The starting design was an antibody Fv directed at large ribosomal subunit protein bL21 from Eubacteriales.

Target sequence: MYAVLKTGGKQYRVQEGDVIYVEKLDAEVDSTVELEEVLAVGTDAGIKVGAPVVAGAKVVAKVAAQGKAKKVIVFKYKAKKDYRRKNGHRQPYTKLVIEKIEA

Starting design: VH: EVQLVQSGAEVKKPGSSVKVSCKASGGTSKAYILSWVRQAPGQGLEWMGVILHKVGFTNYAQKFQGRVTITADESTSTAYMELSSLRSEDTAVYYCARAESGTLRFQYWGQGTLVTVSS VL: NFMLTQPHSVSESPGKTVTISCTRSSGSITSALVQWYQQRPGSAPTTVIYENNKRPSGVPDRFSGSIDSSSNSASLTISGLKTEDEADYYCQSSSNSQIMYVFGGGTKLTVL

The two are predicted to dock like this:
């Protein structure tokens, strides 16, 4: 069984045991979250496709970590006219371990 | 009853791209699964990729990853398959095939589009 | 991923019975339901069996499907063969972990 879930404006194909990195969720590390925006569920009988969500479906996941993405590298070398400046922006993320797909 | 009508045959040079259309008529507005399947002369059916209608999720066979793009336009009920960097081995009939949500069979097939790649 | 292997060709006389096998290379044949398609020359495929053993409306009951988990295979059986059954036949299965589909290599049925 697998699901296509949507969170933070992005879609993820997941199955039990998968690890995904999503836009930050307000949840404590080691807590459990329920993701209800499930766009499709794949079973041995076929793919249930949402319009846009599959009613009654949810994905249960454990919050494994909260963090930020790597900084963007800023290039500095001779002569200012070749200088490219880009301030480091680190996107917050939540690491999830998929525990169960309920459909 | 759903009918799938595909665009006409095309002759292409190696290195170019082709975009085949598949227009649906009839049936319901239910969500569905649309695949593209090709068949080289004298050979079997080869699955290329899929799009989930209304959701927009796509997945492609590894063989075509990076060369195929499947899209859909809801306003015209038309799906598209674009295959780039064409080579002679891409000469085939290209089919669109539709499965309804919650089913596994491709119940509806387009008539096929012959794409010939020759120099 | 996996492959589905079919015999390249089979032949049998009218009125007889033929069985076309479809063997899965990895993972269980029972992990997903199997479909069978008939394709006549110059035409798109049409479904003759879906979900292992179900017939669409209009498909004669002489078409049947089965699963053999011990050989990791599916079978299409056509009894009472008619000349109109002469066609190419494809099995099809799917992944239980990804949104993907696999067709067998196809079998040419000749009715002598």
């Amino acid at each position: 069984m697998y699901a296509v879930l949507k969170t933070g404006g992005k879609q993820y194909r997941v199955q039990e045991g998968d690890v995904i990195y999503v836009e930050k969720l307000d949840a404590e590390v080691d807590s459990t979250v329920e993701l209800e925006e499930v766009l499709a569920v794949g079973t041995d009988a076929g793919i249930k496709v949402g319009a846009p969500v599959v009613a009654g479906a949810k994905v249960v996941a454990k919050v494994a970590a909260q963090g930020k993405a790597k900084k963007v590298i800023v290039f500095k070398y001779k002569a200012k006219k070749d200088y490219r400046r880009k301030n480091g922006h680190r996107q917050p993320y939540t690491k999830l371990v998929i525990e169960k797909i309920e459909a | 009853e759903v009918q799938l009508v595909q665009s006409g045959a095309e002759v292409k040079k190696p290195g170019s791209s082709v975009k085949v259309s598949c227009k649906a008529s009839g049936g319901t507005s239910k969500a569905y699964i649309l695949s593209w399947v090709r068949q080289a002369p004298g050979q079997g059916l080869e699955w290329m990729g899929v799009i989930l209608h209304k959701v927009g999720f796509t997945n492609y066979a590894q063989k075509f990853q990076g060369r195929v793009t499947i899209t859909a336009d809801e306003s015209t009920s038309t799906a598209y398959m674009e295959l780039s960097s064409l080579r002679s081995e891409d000469t085939a009939v290209y089919y669109c095939a539709r499965a309804e949500s919650g089913t596994l069979r491709f119940q509806y097939w387009g008539q096929g589009t012959l794409v010939t790649v020759s120099s | 991923n996996f492959m589905l292997t079919q015999p390249h060709s089979v032949s049998e006389s009218p009125g007889k019975t033929v069985t076309i096998s479809c063997t899965r290379s990895s993972g269980s044949i029972t992990s997903a339901l199997v479909q069978w398609y008939q394709q006549r020359p110059g035409s798109a495929p049409t479904t003759v069996i879906y979900e292992n053993n179900k017939r669409p409306s209009g498909v004669p009951d002489r078409f049947s499907g089965s699963i053999d988990s011990s050989s990791n295979s599916a079978s299409l059986t056509i009894s009472g063969l008619k000349t109109e059954d002469e066609a190419d036949y494809y099995c099809q299965s799917s992944s239980n972990s990804q949104i993907m589909y696999v067709f067998g290599g196809g079998t040419k049925l000749t009715v002598l």

All structures and outcomes here were computed, so each ranking reflects a predicted interface and not a measured affinity. Residues are numbered sequentially along each chain.

The design sat across several target strands, centred on I47 and V49. Heavy-chain A31, I33, L52 and S101 surrounded target V49, while heavy-chain S101 and G102 hydrogen-bonded to that strand's backbone. Heavy-chain F57 lay against target V4 and R13. Light-chain L33 met target D44 and A45, and light-chain I99 bridged target Y2 and I47.

## Trial 1

With heavy-chain F57M/light-chain I99P, the modelled interface improved, and this variant became the parent sequence. The methionine kept target V4 but lost R13, and the proline kept target Y2 but lost I47. Heavy-chain L52 reached target I47, while heavy-chain V55 lost a hydrogen bond to target Q11. Proline may have stiffened CDR-L3 usefully, though neither replacement was tested alone.

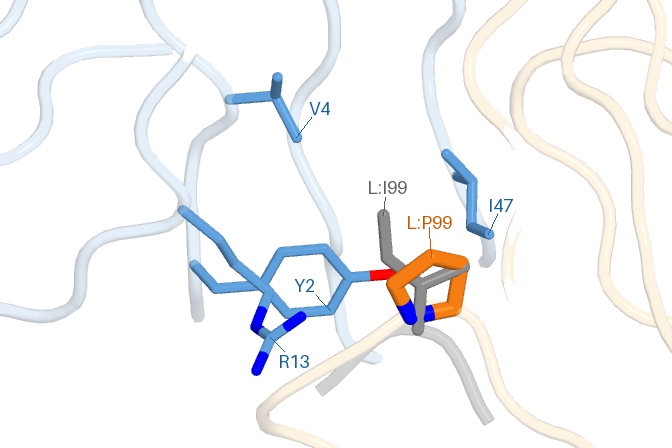
Light-chain I99P, old side chain gray and new orange, with target Y2, V4, R13 and I47 in blue. Dashes in these pictures mark polar contacts in a single prediction; a bond that most other predictions lack is treated as absent in the text.

## Trial 2

Light-chain S97T was predicted to be neutral and was not kept. Serine had only grazed the target, whereas threonine contacted Q15 and hydrogen-bonded through its backbone to R13. These additions brought no evident advantage.

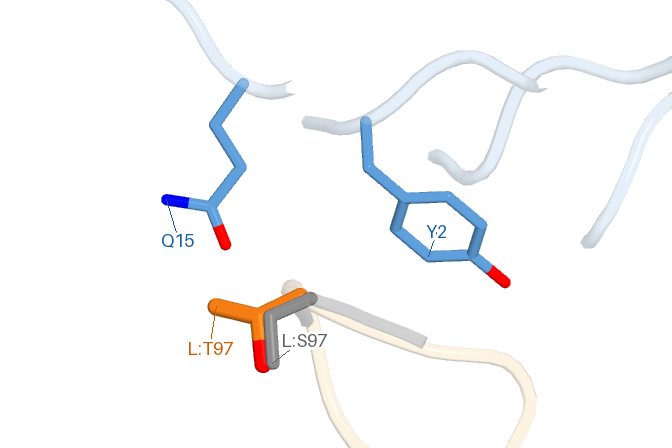
Light-chain S97T with target Y2 and Q15.

## Trial 3

Heavy-chain S101T/T103V ranked level with the parent sequence, which stayed in place. T101 preserved the hydrogen bond to the target V49 backbone, as another small hydroxyl residue might. Position 103 only brushed target A45 and G46 before and after.

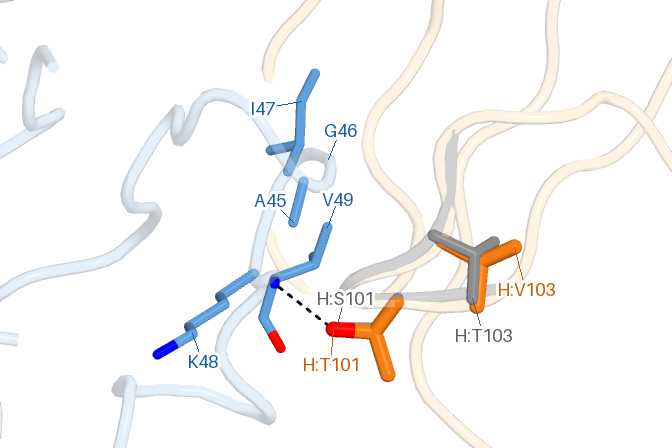
Heavy-chain S101T/T103V along target A45 to V49.

## Trial 4

Heavy-chain Y32M/M57R gave a far poorer predicted binder. Y32 had skimmed target V49 and M57 had covered target V4, but the variant could not be placed reliably. Arginine may have been ill suited to a nonpolar site near target R13.

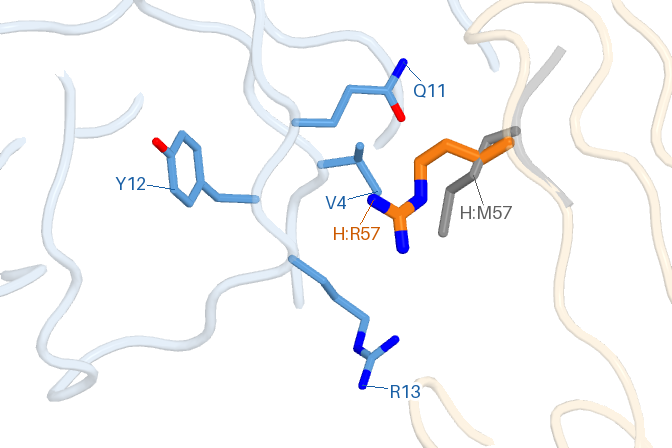
Heavy-chain M57R, overlaid on the earlier pose, with target V4, Q11, Y12 and R13.

## Trial 5

The modelled interface deteriorated sharply with heavy-chain M57V/S101Y, and no dependable pose emerged. Valine may have been too short to reach target V4, or tyrosine too large where serine had bonded to the target V49 backbone.

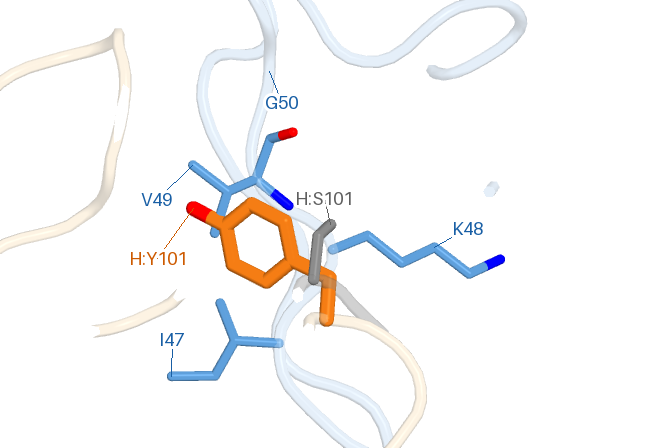
Heavy-chain S101Y, overlaid on the earlier pose, with target I47 to G50.

## Trial 6

Heavy-chain Y32A/M57Q ranked far lower, and its placement was uncertain. All three variants that had replaced M57 fared badly, suggesting that target V4 needed a sizeable hydrophobic partner. Each carried a second replacement, however, and two removed heavy-chain Y32, which may have supported CDR-H1.

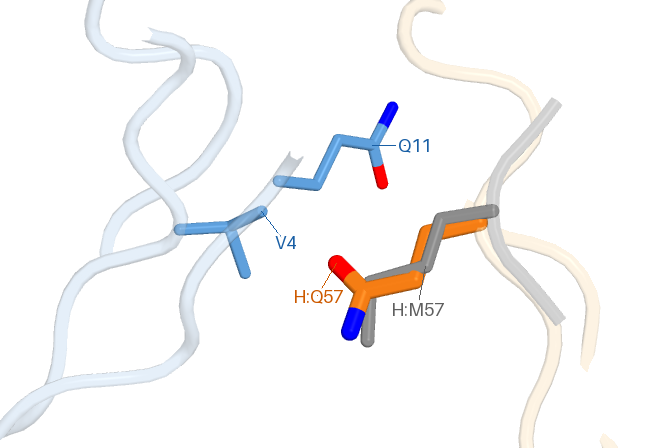
Heavy-chain M57Q, overlaid on the earlier pose, with target V4 and Q11.

## Trial 7

Light-chain Y101F was predicted to be beneficial and entered the parent sequence. Tyrosine had scarcely reached target I47, whereas phenylalanine settled against it. Heavy-chain T103 gained a backbone hydrogen bond with I47, and heavy-chain L104 took over from L52 in contacting it. Removing the hydroxyl probably let the ring fit this hydrophobic site better.

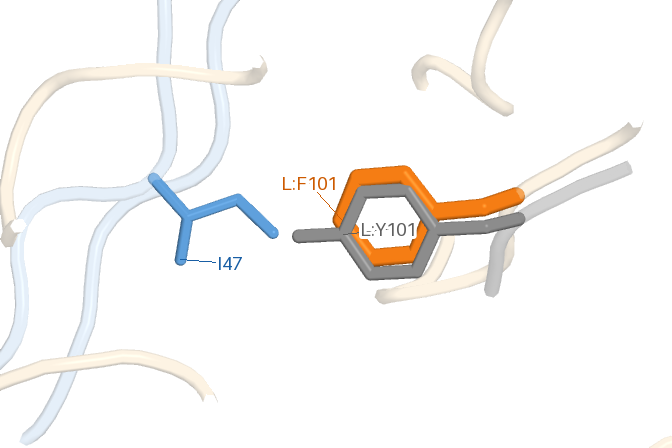
Light-chain Y101F with target I47.

## Trial 8

Heavy-chain A31L/light-chain Q98F was expected to hurt binding. Leucine extended from target V49 to G50 and A51, and phenylalanine kept glutamine's contact with target R13. Heavy-chain L52 and K54 lost target V49 and A51, respectively, so the larger leucine may have crowded CDR-H2.

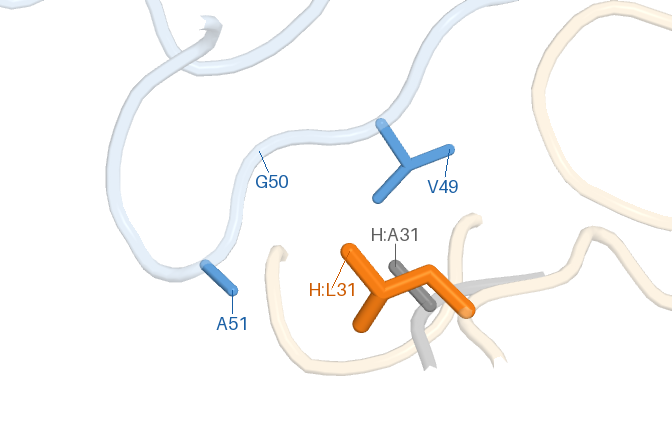
Heavy-chain A31L with target V49, G50 and A51.

## Trial 9

Heavy-chain K54L/T103S left the ranking essentially unchanged and was not carried forward. Leucine met target A51 as lysine had, suggesting the charge was dispensable. Position 103 lost its backbone bond to target I47, and heavy-chain A31 and I33 lost target V49, without evident cost.

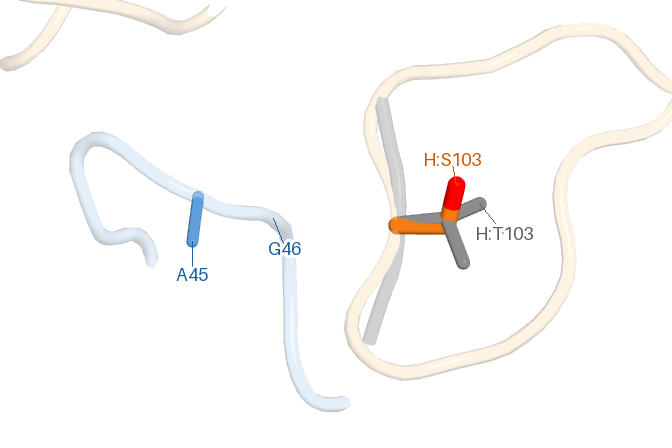
Heavy-chain T103S with target A45 and G46.

## Trial 10

Light-chain Q98I/P99M was predicted to be strongly deleterious. Position 98 largely withdrew from target R13, while methionine retained target Y2. Heavy-chain contacts with target I47, V49 and A51 also thinned, but similar losses had been tolerated in trial 9. The contacts alone did not explain so large a drop; losing proline's rigidity may have contributed.

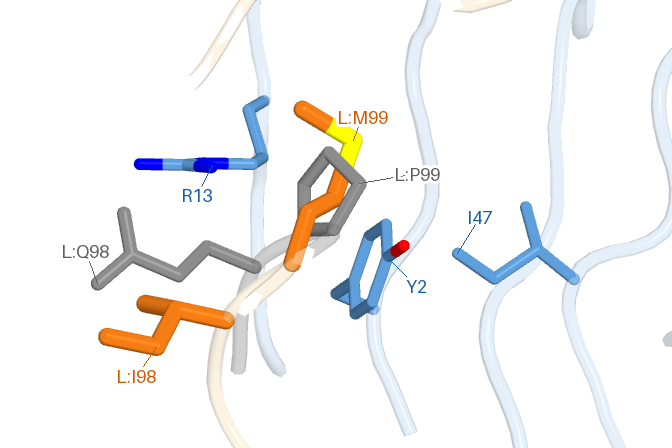
Light-chain Q98I/P99M with target Y2, R13 and I47.

## Trial 11

Heavy-chain L52R ranked far below the parent sequence. Leucine had rested on target V49, and the arginine variant had no reliable pose. This single replacement suggested that the hydrophobic centre could not accommodate a long, charged side chain here.

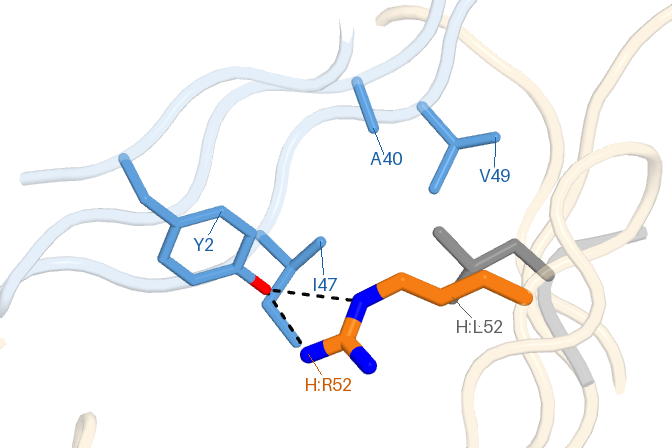
Heavy-chain L52R with target Y2, A40, I47 and V49.

## Trial 12

With heavy-chain I33L/light-chain F101S, the modelled interface deteriorated. Leucine kept target I47 and V49, but serine made no consistent contact, and heavy-chain T103 and L104 lost their hold on target I47. This undid the contacts gained in trial 7, making the missing ring the likelier cause.

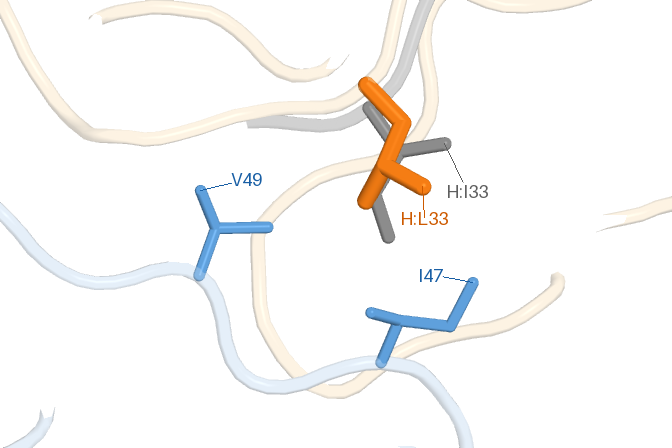
Heavy-chain I33L with target I47 and V49.

## Trial 13

Heavy-chain M57F/light-chain L33Y produced a better predicted binder and became the parent sequence. The restored phenylalanine covered target V4 as methionine had. Tyrosine kept leucine's backbone bond with target D44 and its contact with A45. In the light chain, S97 gained a backbone hydrogen bond to target R13, while N96 lost target M1 and Q98 lost R13. These exchanges did not reveal which replacement helped.

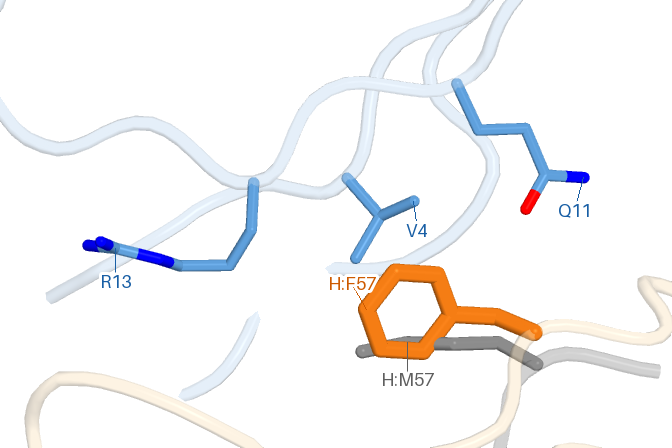
Heavy-chain M57F with target V4, Q11 and R13.

## Trial 14

Heavy-chain F57W/S101A ranked lower. Tryptophan spread beyond target V4 to Q11, Y12 and R13, while alanine touched target V49 without serine's hydrogen bond. The missing hydroxyl may have outweighed the broader contact, or the larger ring may itself have fitted poorly.

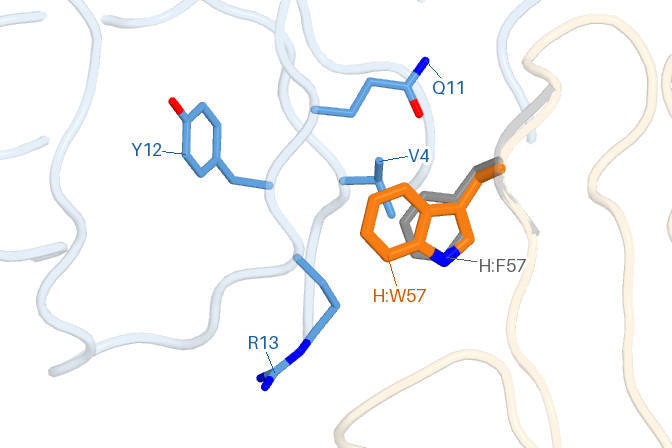
Heavy-chain F57W with target V4, Q11, Y12 and R13.

## Trial 15

Heavy-chain I33W/light-chain Y33I was expected to hurt binding greatly. The pose shifted, with tryptophan meeting target Y2, V4 and R13 where isoleucine had covered I47 and V49. Light-chain position 33 lost target D44 and A45, and several CDR-H2 contacts disappeared. Tryptophan was plausibly too bulky for the central site.

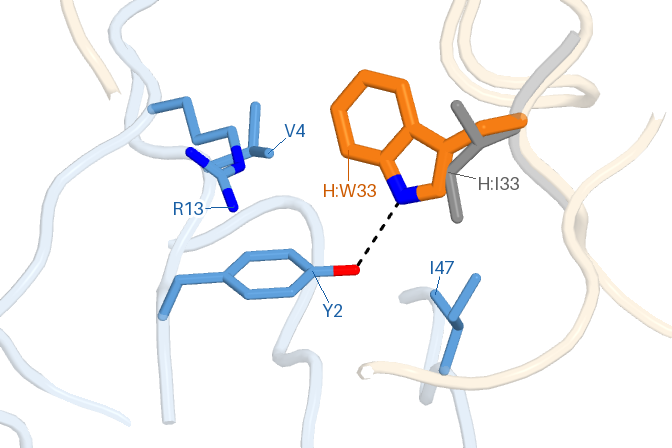
Heavy-chain I33W, with the old binder overlaid on the new pose, and target Y2, V4, R13 and I47.

## Trial 16

Heavy-chain A31N was predicted to be neutral, so the parent sequence stood. Asparagine kept target V49 and added a hydrogen bond to the G50 backbone. Heavy-chain I33, K54 and V55 lost contacts along target V49 to A51, perhaps cancelling that gain.

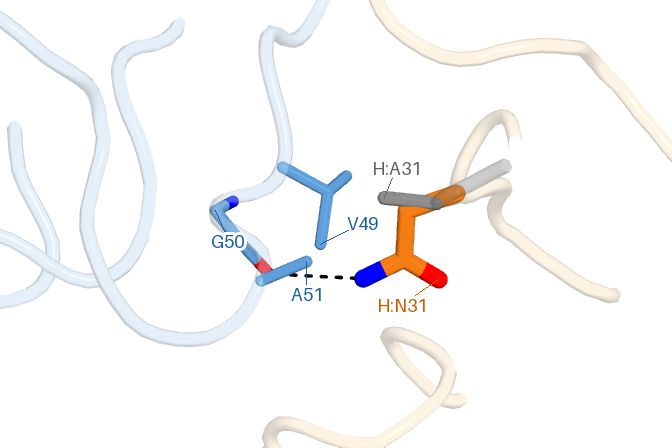
Heavy-chain A31N with target V49, G50 and A51.

## Trial 17

Heavy-chain G102E/light-chain P99L gave a much poorer predicted binder, with no trustworthy pose. Glycine had paired with the target I47 backbone, where a glutamate may not have fitted. Proline had contacted target Y2, and its removal again accompanied a large drop. Either replacement could have been responsible.

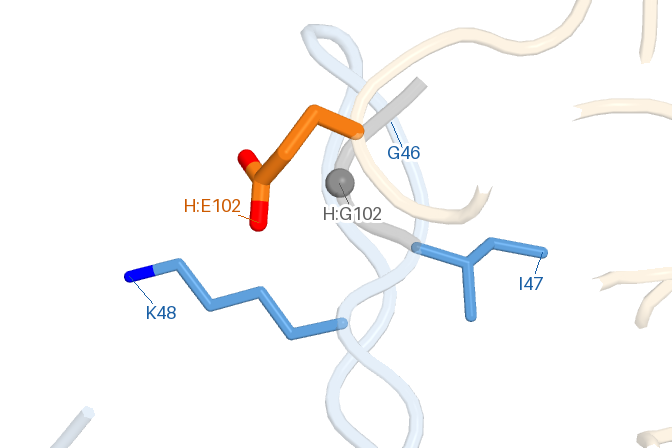
Heavy-chain G102E with target G46, I47 and K48.

## The final design and the target's preferences

The best design came from trial 13 and ranked far higher than the start, with a confidently predicted interface. It carried light-chain L33Y/I99P/Y101F on the original heavy chain.

Final design: VH: EVQLVQSGAEVKKPGSSVKVSCKASGGTSKAYILSWVRQAPGQGLEWMGVILHKVGFTNYAQKFQGRVTITADESTSTAYMELSSLRSEDTAVYYCARAESGTLRFQYWGQGTLVTVSS VL: NFMLTQPHSVSESPGKTVTISCTRSSGSITSAYVQWYQQRPGSAPTTVIYENNKRPSGVPDRFSGSIDSSSNSASLTISGLKTEDEADYYCQSSSNSQPMFVFGGGTKLTVL

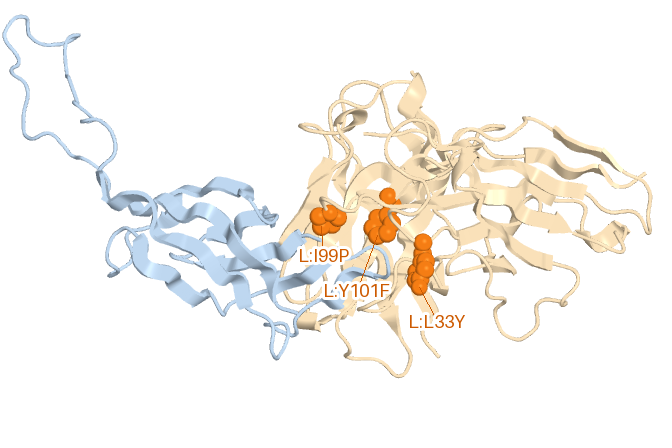
The final complex, target pale blue and binder pale orange, with side chains that differ from the start as orange spheres.

The predictions favored hydrophobic cover for target I47 and V49, supplied by medium aliphatic residues at heavy-chain 33, 52 and 104 and phenylalanine at light-chain 101. They also favored hydrogen bonds to that strand's backbone, with serine or threonine at heavy-chain 101 and glycine at 102. Around this centre, the higher-ranked designs had phenylalanine or methionine at heavy-chain 57 against target V4, proline at light-chain 99 against target Y2 and, in the best, tyrosine at light-chain 33 beside target A45.

Heavy-chain 54 and 103 and light-chain 97 tolerated the replacements tried, and extra contacts alone did not ensure a higher rank. The clearest thing to avoid was arginine at heavy-chain 52. Paired replacements also argued, less directly, against bulky side chains at heavy-chain 33, 101 and 102, short or polar ones at heavy-chain 57, and loss of light-chain P99 or F101.